The target was a GAT domain-containing protein from spiders of the superfamily Araneoidea, and the sequence used may represent just one domain. The site lay mainly along its helices, where hydrophobic side chains sit among many charged ones, and extended to a stretch near the C-terminus.

Target sequence: MDADKIKNKRKALKNSATKFVNNLDVSLDSETNVNHLEILYNQLIEKINSLKIADNELLNVIEAKDIEKEVDQAESYMENLISYKCKISQRIASLTPPVVPPVAYNSTNVPTSITQAAIQEPKPAIKLPKLTVNKFYGDHKN

The starting design was a 64-residue minibinder with two helices: SLPRRREVASDFSDTLDYLDAIVEKLKKKAKKEGDKKLVKKIDDIDDKIKDKLLKMYNRIMDNL

Folding the sequences together gives this model.
Amino acid sequence: MDADKIKNKRKALKNSATKFVNNLDVSLDSETNVNHLEILYNQLIEKINSLKIADNELLNVIEAKDIEKEVDQAESYMENLISYKCKISQRIASLTPPVVPPVAYNSTNVPTSITQAAIQEPKPAIKLPKLTVNKFYGDHKN
Amino acid sequence: SLPRRREVASDFSDTLDYLDAIVEKLKKKAKKEGDKKLVKKIDDIDDKIKDKLLKMYNRIMDNL
């Protein structure tokens, strides 16, 4: 219930996440069931969120002598986990027939488009609402 | 697809914000110890990871 317990919980969560993404690495390119890929995506999100919580708990008890190691580890494993999150997203996209052309990046730049007059054609950030066209999200819930 | 692109963009933004919060807390502890060498090491690690994350973001968006 102290620093050692926090460190052990975090280590267990890191090991669980590592096992999960290693299994993804084996199976992701052969998986064709989009619904299964969505489940895997959500499971990875849960592991990332649990690790974020454990990282914040560790910060409350970390000693200065451990800071460099913990920065390196936290950033390295988060980079790795987000890379697999993106790999699943890419796999789902590749299995989903395109409904719109690849220019579907909307510039949902909130204020005005004129402020982009001196454009070198950067990739804009996307700030669109999620499109949940499944009308059954609503009522079969829970 | 559009929902996937929005999710990836949001995830990268959230991840960058999260890493910034971690780095700032740890740098504050290192500064409190007066360890300027450690602060520089933290900054170097952070710069390297953020560069990798931005390159990964751009590569993924080019392929979605």

All structures and outcomes below came from a structural model, so they are plausible predictions that no measurement has confirmed.

On helix 1 of the binder, Asp11 paired with target Lys85, Phe12 rested on target Ile82 and Cys86, and Leu26 lay among target Leu59, Ile62, Ile67 and Val71. Helix 2 ran along an acidic strip formed by target Glu68, Asp72, Glu75 and Glu79. Each round mutated the incumbent, the best design so far, and was judged against it.

Round 1 tested Tyr18→Phe on helix 1. The tyrosine had lain against target Lys52, Asp55 and Met78, with a hydrogen bond to Asp55. The modelled interface deteriorated, and the variant could not be placed reliably on the target. Phenylalanine lacks only the hydroxyl, which suggests that the bond to the aspartate helped anchor this helix. Tyr18 stayed.

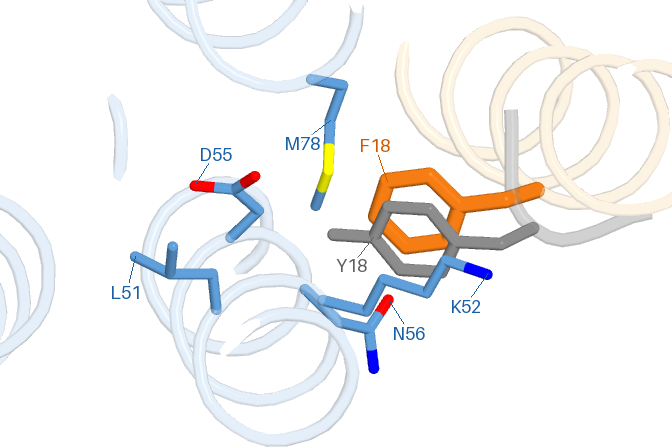
Binder Tyr18→Phe is shown near target Lys52, Asp55 and Met78, with the old side chain in gray, the new one in orange and target residues in blue. Here and below, any dashes link polar atoms that lie close in one sampled model; the text follows the consensus of the predictions, so the two can differ.

In round 2, Tyr57→Thr changed a helix 2 residue that had no consistent contact with the target. The modelled interface deteriorated, leaving no dependable binding arrangement, and the mutation was dropped. The starting contacts did not explain this loss.

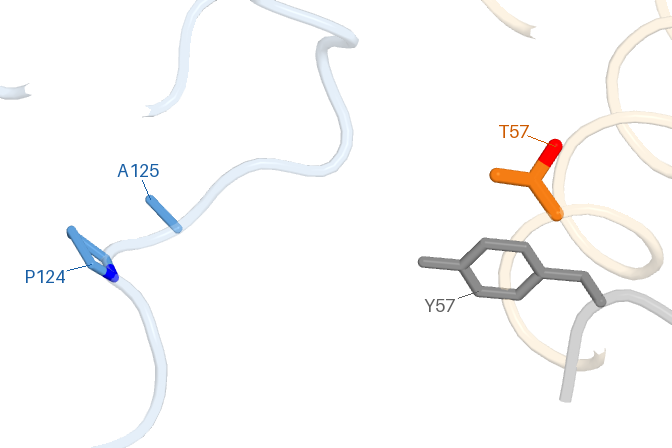
Binder Tyr57→Thr is shown with target Pro124 and Ala125.

Round 3 made Lys52→Thr on helix 2, where the binder's lysine had leaned on target Glu79 and formed a salt bridge with it. This caused the modelled interface to deteriorate, and the binder's position became uncertain. Giving up the charge pair for a β-branched residue, which suits a helix poorly, was probably too costly in this design. The lysine was retained.

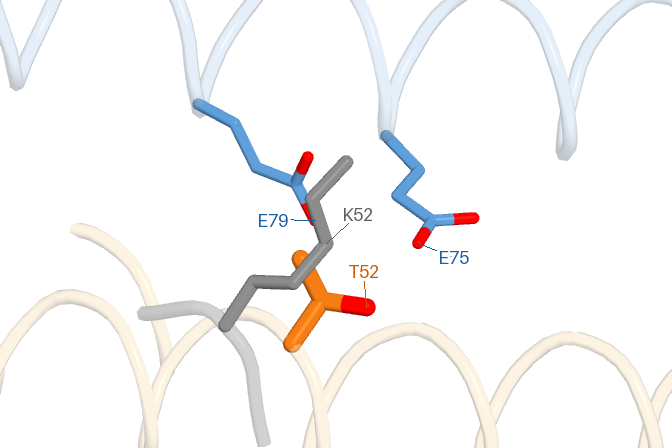
Binder Lys52→Thr is shown beside target Glu75 and Glu79.

Ile45→His, in round 4, replaced a helix 2 side chain that had sat against target Val71 and Asp72. The modelled interface deteriorated. No trustworthy placement emerged, so new contacts could not be assigned, but the more polar imidazole may have been a poor partner for the valine. The mutation was discarded.

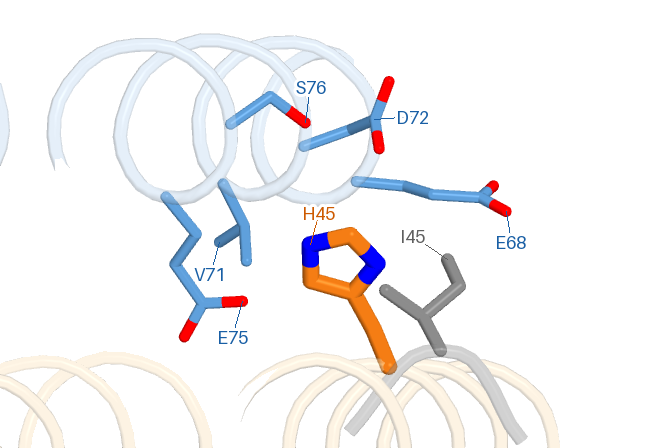
Binder Ile45→His is shown among target Glu68, Val71, Asp72 and Glu75.

Round 5 combined Val8→Asn on helix 1 with Tyr57→Trp on helix 2. The valine had only grazed target Ser89, and the tyrosine had no lasting partner. With both changes the modelled interface deteriorated, and the binder found no convincing position. Asparagine's low helix propensity or tryptophan's bulk could have contributed, but their effects could not be separated. Neither was kept.

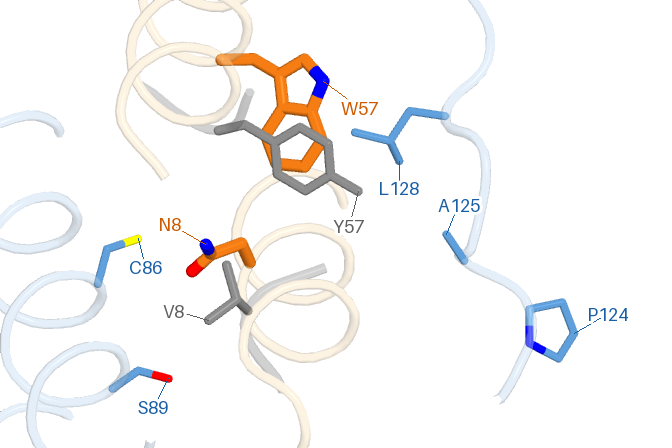
Binder Val8→Asn and Tyr57→Trp are shown with target Cys86, Ser89, Pro124, Ala125 and Leu128.

Round 6 introduced Asp46→Pro within helix 2, where the aspartate had sat close to the like charge of target Glu75. The modelled interface deteriorated, with no reliable docking geometry. Proline lacks the backbone NH needed for helical hydrogen bonding, so damage to the helix likely outweighed any relief from repulsion. The starting design remained the incumbent.

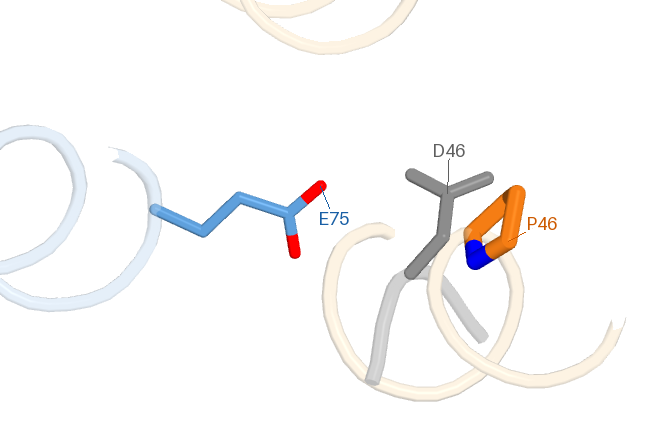
Binder Asp46→Pro is shown near target Glu75, with the variant laid onto the earlier design's pose.

In round 7, Lys29→Gln on helix 1 was paired with Leu64→Phe at the binder's C-terminus. The lysine had hydrogen-bonded to the backbone of target Leu59 and Ile62 and touched Ile62 and Ile67, while the leucine had brushed target Gln90 and Ala93. The modelled interface was essentially unchanged.

Gln29 kept the bond to target Ile62 and the contact with Ile67, and Phe64 settled on target Gln90. The binder shifted, bringing its Val8 onto target Cys86 but parting its Leu19 from target Met78 and its Glu33 from target Ala64. Gains and losses apparently cancelled, and the pair was not carried forward.

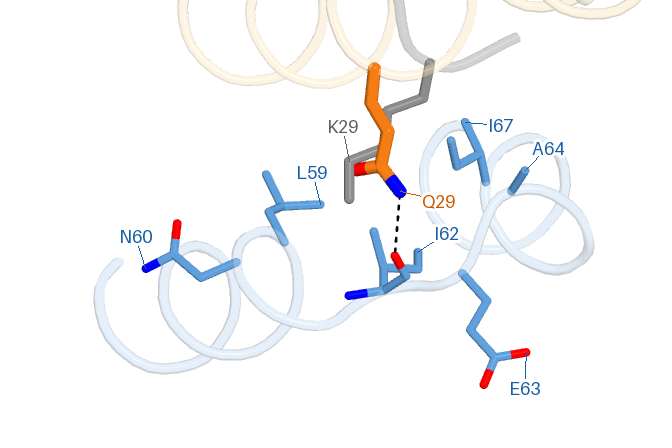
Binder Lys29→Gln is shown with target Leu59, Asn60, Ile62 and Ile67.

Round 8 tried Val23→Ala on helix 1, at a residue in marginal contact with target Glu75. The modelled interface held level. Alanine made no persistent contact, and in a shifted pose binder Ile49 reached target Glu79, while binder Leu19 and Leu26 lost target Met78 and Ile62, respectively. The valine seemed to contribute little, but the incumbent stood.

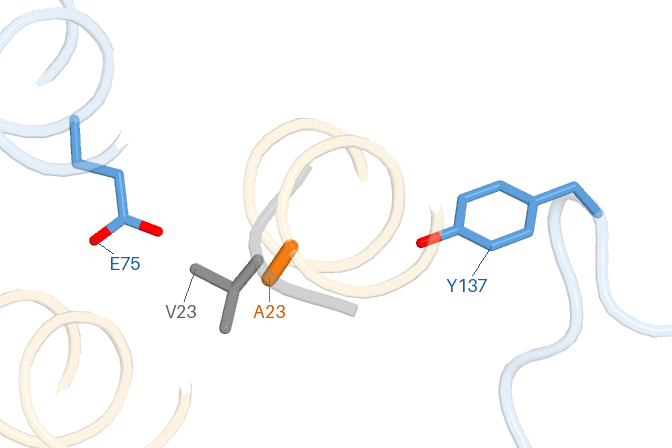
Binder Val23→Ala is shown with target Glu75 and Tyr137.

Round 9 made Ile22→Leu on helix 1, where the isoleucine had rested on target Leu59. The modelled interface improved. Leucine touched the same target residue while the binder adjusted its pose, so no new partner accounted for the gain. Its different shape and greater helix propensity may have allowed an easier fit. This variant became the incumbent.

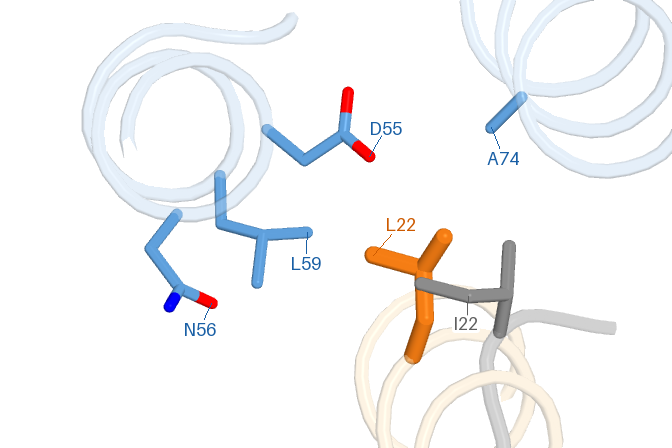
Binder Ile22→Leu is shown near target Asp55, Asn56, Leu59 and Ala74.

In round 10 the mutation was Ile49→Thr on helix 2. In the incumbent, this isoleucine lay against target Glu75 and Glu79. The modelled interface improved by a large margin. Threonine stayed against Glu75 and added a hydrogen bond to it, while on helix 1, binder Glu7 met target Tyr41 and binder Thr15 met target Ile82. A small hydroxyl-bearing side chain probably suited the acidic strip better than a hydrocarbon, which shields carboxylates from water without offering them a bond. Thr49 was carried forward with Leu22.

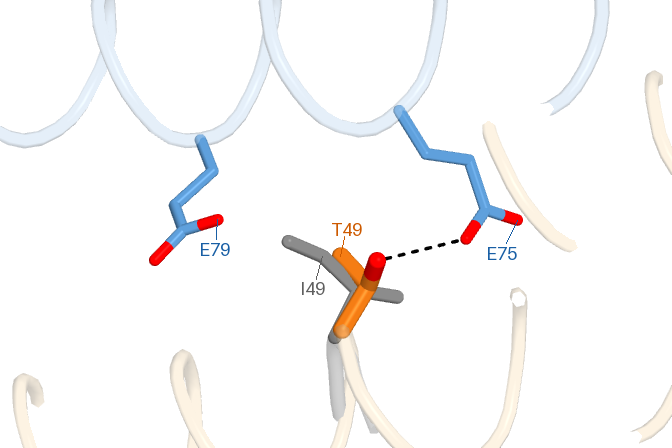
Binder Ile49→Thr is shown beside target Glu75 and Glu79.

Round 11 tested Asp14→Trp on helix 1, where the aspartate had only just reached target Lys52. The modelled interface deteriorated. Tryptophan found no stable partner, and although binder Glu7 gained a hydrogen bond to target Tyr41, binder Thr15 left target Ile82. The change likely traded a weak charge attraction for a large ring with nowhere to bury itself, and it was rejected.

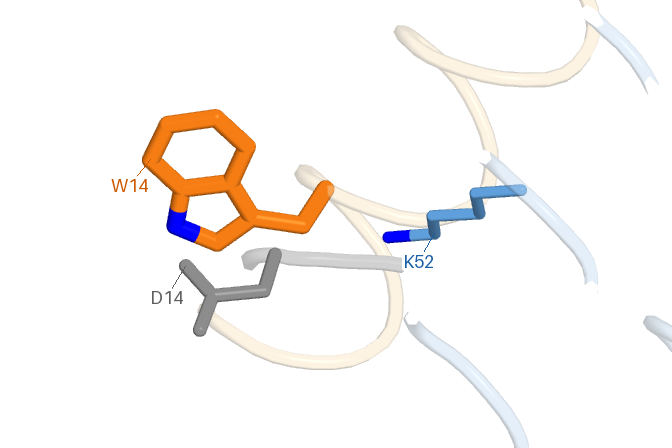
Binder Asp14→Trp is shown with target Lys52.

Arg5→Glu, in round 12, reversed a charge early in helix 1, at a position without regular target contact. There was no appreciable change in the modelled interface. The glutamate also stayed free of the target, though nearby contacts were reshuffled. Binder Arg4 exchanged target Glu38 and Ile92 for Ala93, binder Glu7 and Thr15 gained target Ser89 and Met78, respectively, and binder Phe12 lost target Cys86. These exchanges seemed to balance, and Arg5 stayed.

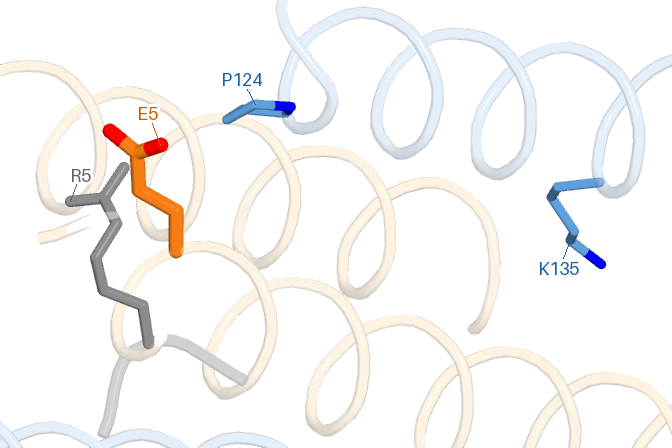
Binder Arg5→Glu is shown with target Pro124 and Lys135.

Round 13 made Glu33→Met at the far end of helix 1, where the glutamate had touched target Ala64. The modelled interface stayed about the same. Methionine made the same contact, suggesting that charge mattered little at this edge of the site. The mutation was not adopted.

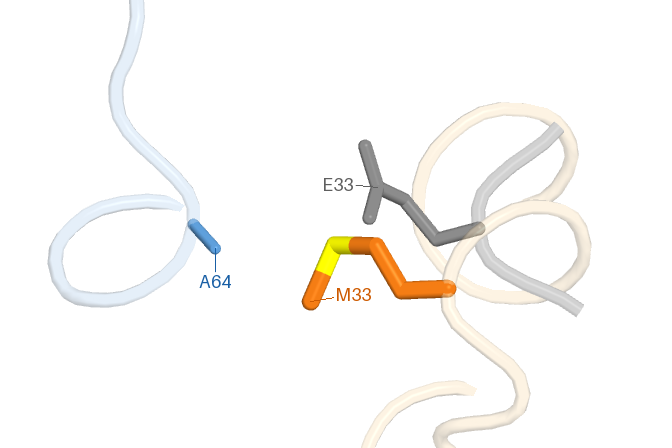
Binder Glu33→Met is shown next to target Ala64.

Round 14 joined Lys25→Ala on helix 1 with Leu38→Tyr on helix 2. The lysine had lain on target Leu59, and the leucine on target Ile67 and Glu68. Together they made the modelled interface deteriorate.

Ala25 still touched target Leu59, but Tyr38 sat on target Ala64 and Lys65 instead of the leucine's partners. As the pose moved, binder Thr15 switched from target Ile82 to Met78, and binder Ile45 lost target Val71. Binder Leu22 gained target Asp55, and binder Glu33 bonded to the backbone of target Ala64. The tyrosine may have been too bulky for the leucine's place, although the loss of the lysine could also have mattered. Both mutations were dropped.

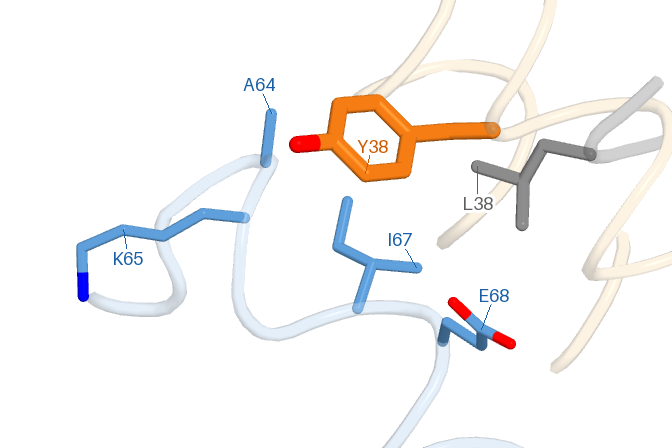
Binder Leu38→Tyr is shown among target Ala64, Lys65, Ile67 and Glu68.

Round 15 tried Lys52→Ser on helix 2. By now the binder's lysine touched target Glu79 without a salt bridge. The modelled interface neither improved nor deteriorated noticeably. Serine hydrogen-bonded to Glu79, and a shift in pose brought binder Leu54 onto target Ile126 while taking binder Leu16 and Tyr57 off target Leu131. Compared with the threonine of round 3, serine may have been tolerated because there was no longer a salt bridge to lose, or because it is unbranched. The incumbent was unchanged.

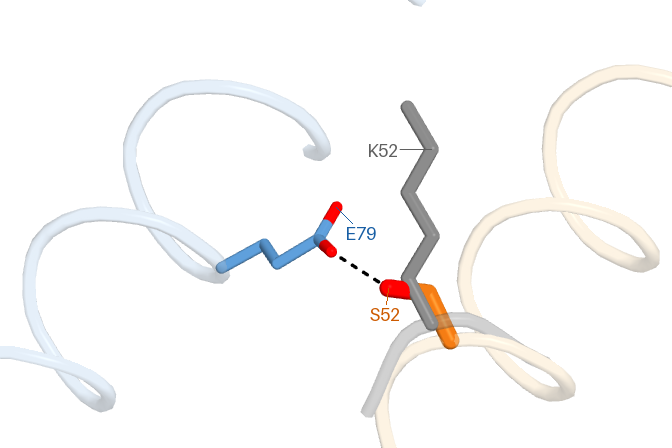
Binder Lys52→Ser is shown beside target Glu79.

Round 16 combined Arg4→Leu and Leu26→Ala, both on helix 1. The arginine had formed a salt bridge with target Glu38 and touched Ser89 and Ile92, while the leucine had nestled among target Leu59, Ile62, Ile67 and Val71. The modelled interface improved.

Leu4 lay on target Ser89 and Gln90, and Ala26 retained only target Leu59. Binder Glu7 replaced its packing against target Tyr41 with hydrogen bonds to Tyr41 and Ser89, and binder Val8 gained target Cys86. Binder Thr15 and Ile42 lost target Ile82 and Val71, respectively. Better seating of the start of helix 1 may have outweighed the lost hydrophobic contacts, but neither mutation could be credited alone. Both were kept.

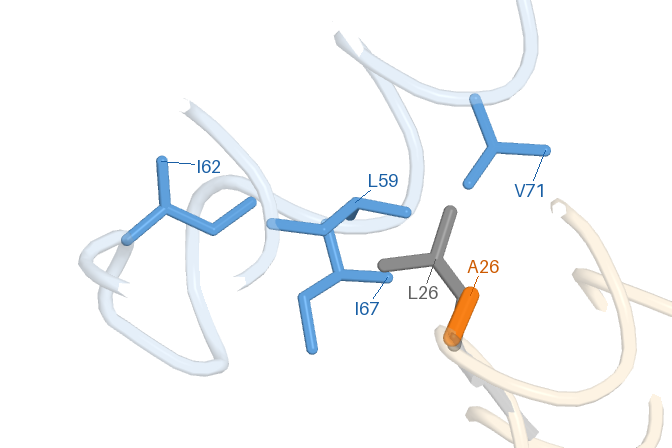
Binder Leu26→Ala is shown with target Leu59, Ile62, Ile67 and Val71.

The best design overall carried Arg4→Leu, Ile22→Leu, Leu26→Ala and Ile49→Thr. Its modelled interface was greatly improved over the start and was predicted with confidence.

Final sequence: SLPLRREVASDFSDTLDYLDALVEKAKKKAKKEGDKKLVKKIDDIDDKTKDKLLKMYNRIMDNL

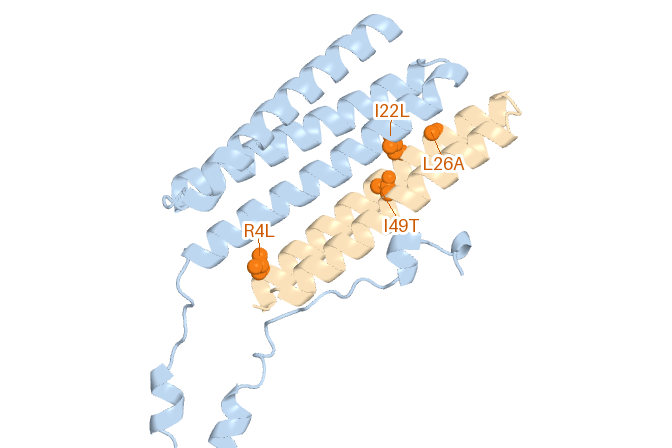
The whole final complex is shown with the target in pale blue, the binder in pale orange and the side chains that differ from the start as orange spheres.

Taken together, the predictions favored a helix 1 that combined hydrophobic packing with polar anchors. Binder position 18 called for tyrosine, with its hydroxyl on target Asp55, and position 22 did better with leucine than isoleucine against target Leu59. Leu4 and Ala26 were favored as a pair. Binder Asp11 paired with target Lys85 and binder Phe12 covered target Ile82 and Cys86, while binder Leu16, Leu53, Leu54 and Tyr57 gathered around target Phe136. Of these six, only Tyr57 was tested by mutation.

On helix 2, the predictions favored aliphatic residues at positions 38 and 45 and, most clearly, a small hydrogen-bond donor at position 49 facing target Glu75. Position 52 accepted lysine or, in the later design, serine opposite target Glu79, and the substitutions tried at binder positions 5, 23 and 33 made little difference. The predictions argued against removing the hydroxyl of binder Tyr18, and against tryptophan at 14, histidine at 45, proline at 46 and threonine at 52 or 57. They also disfavored Asn8 with Trp57 and Ala25 with Tyr38, each tested only as a pair.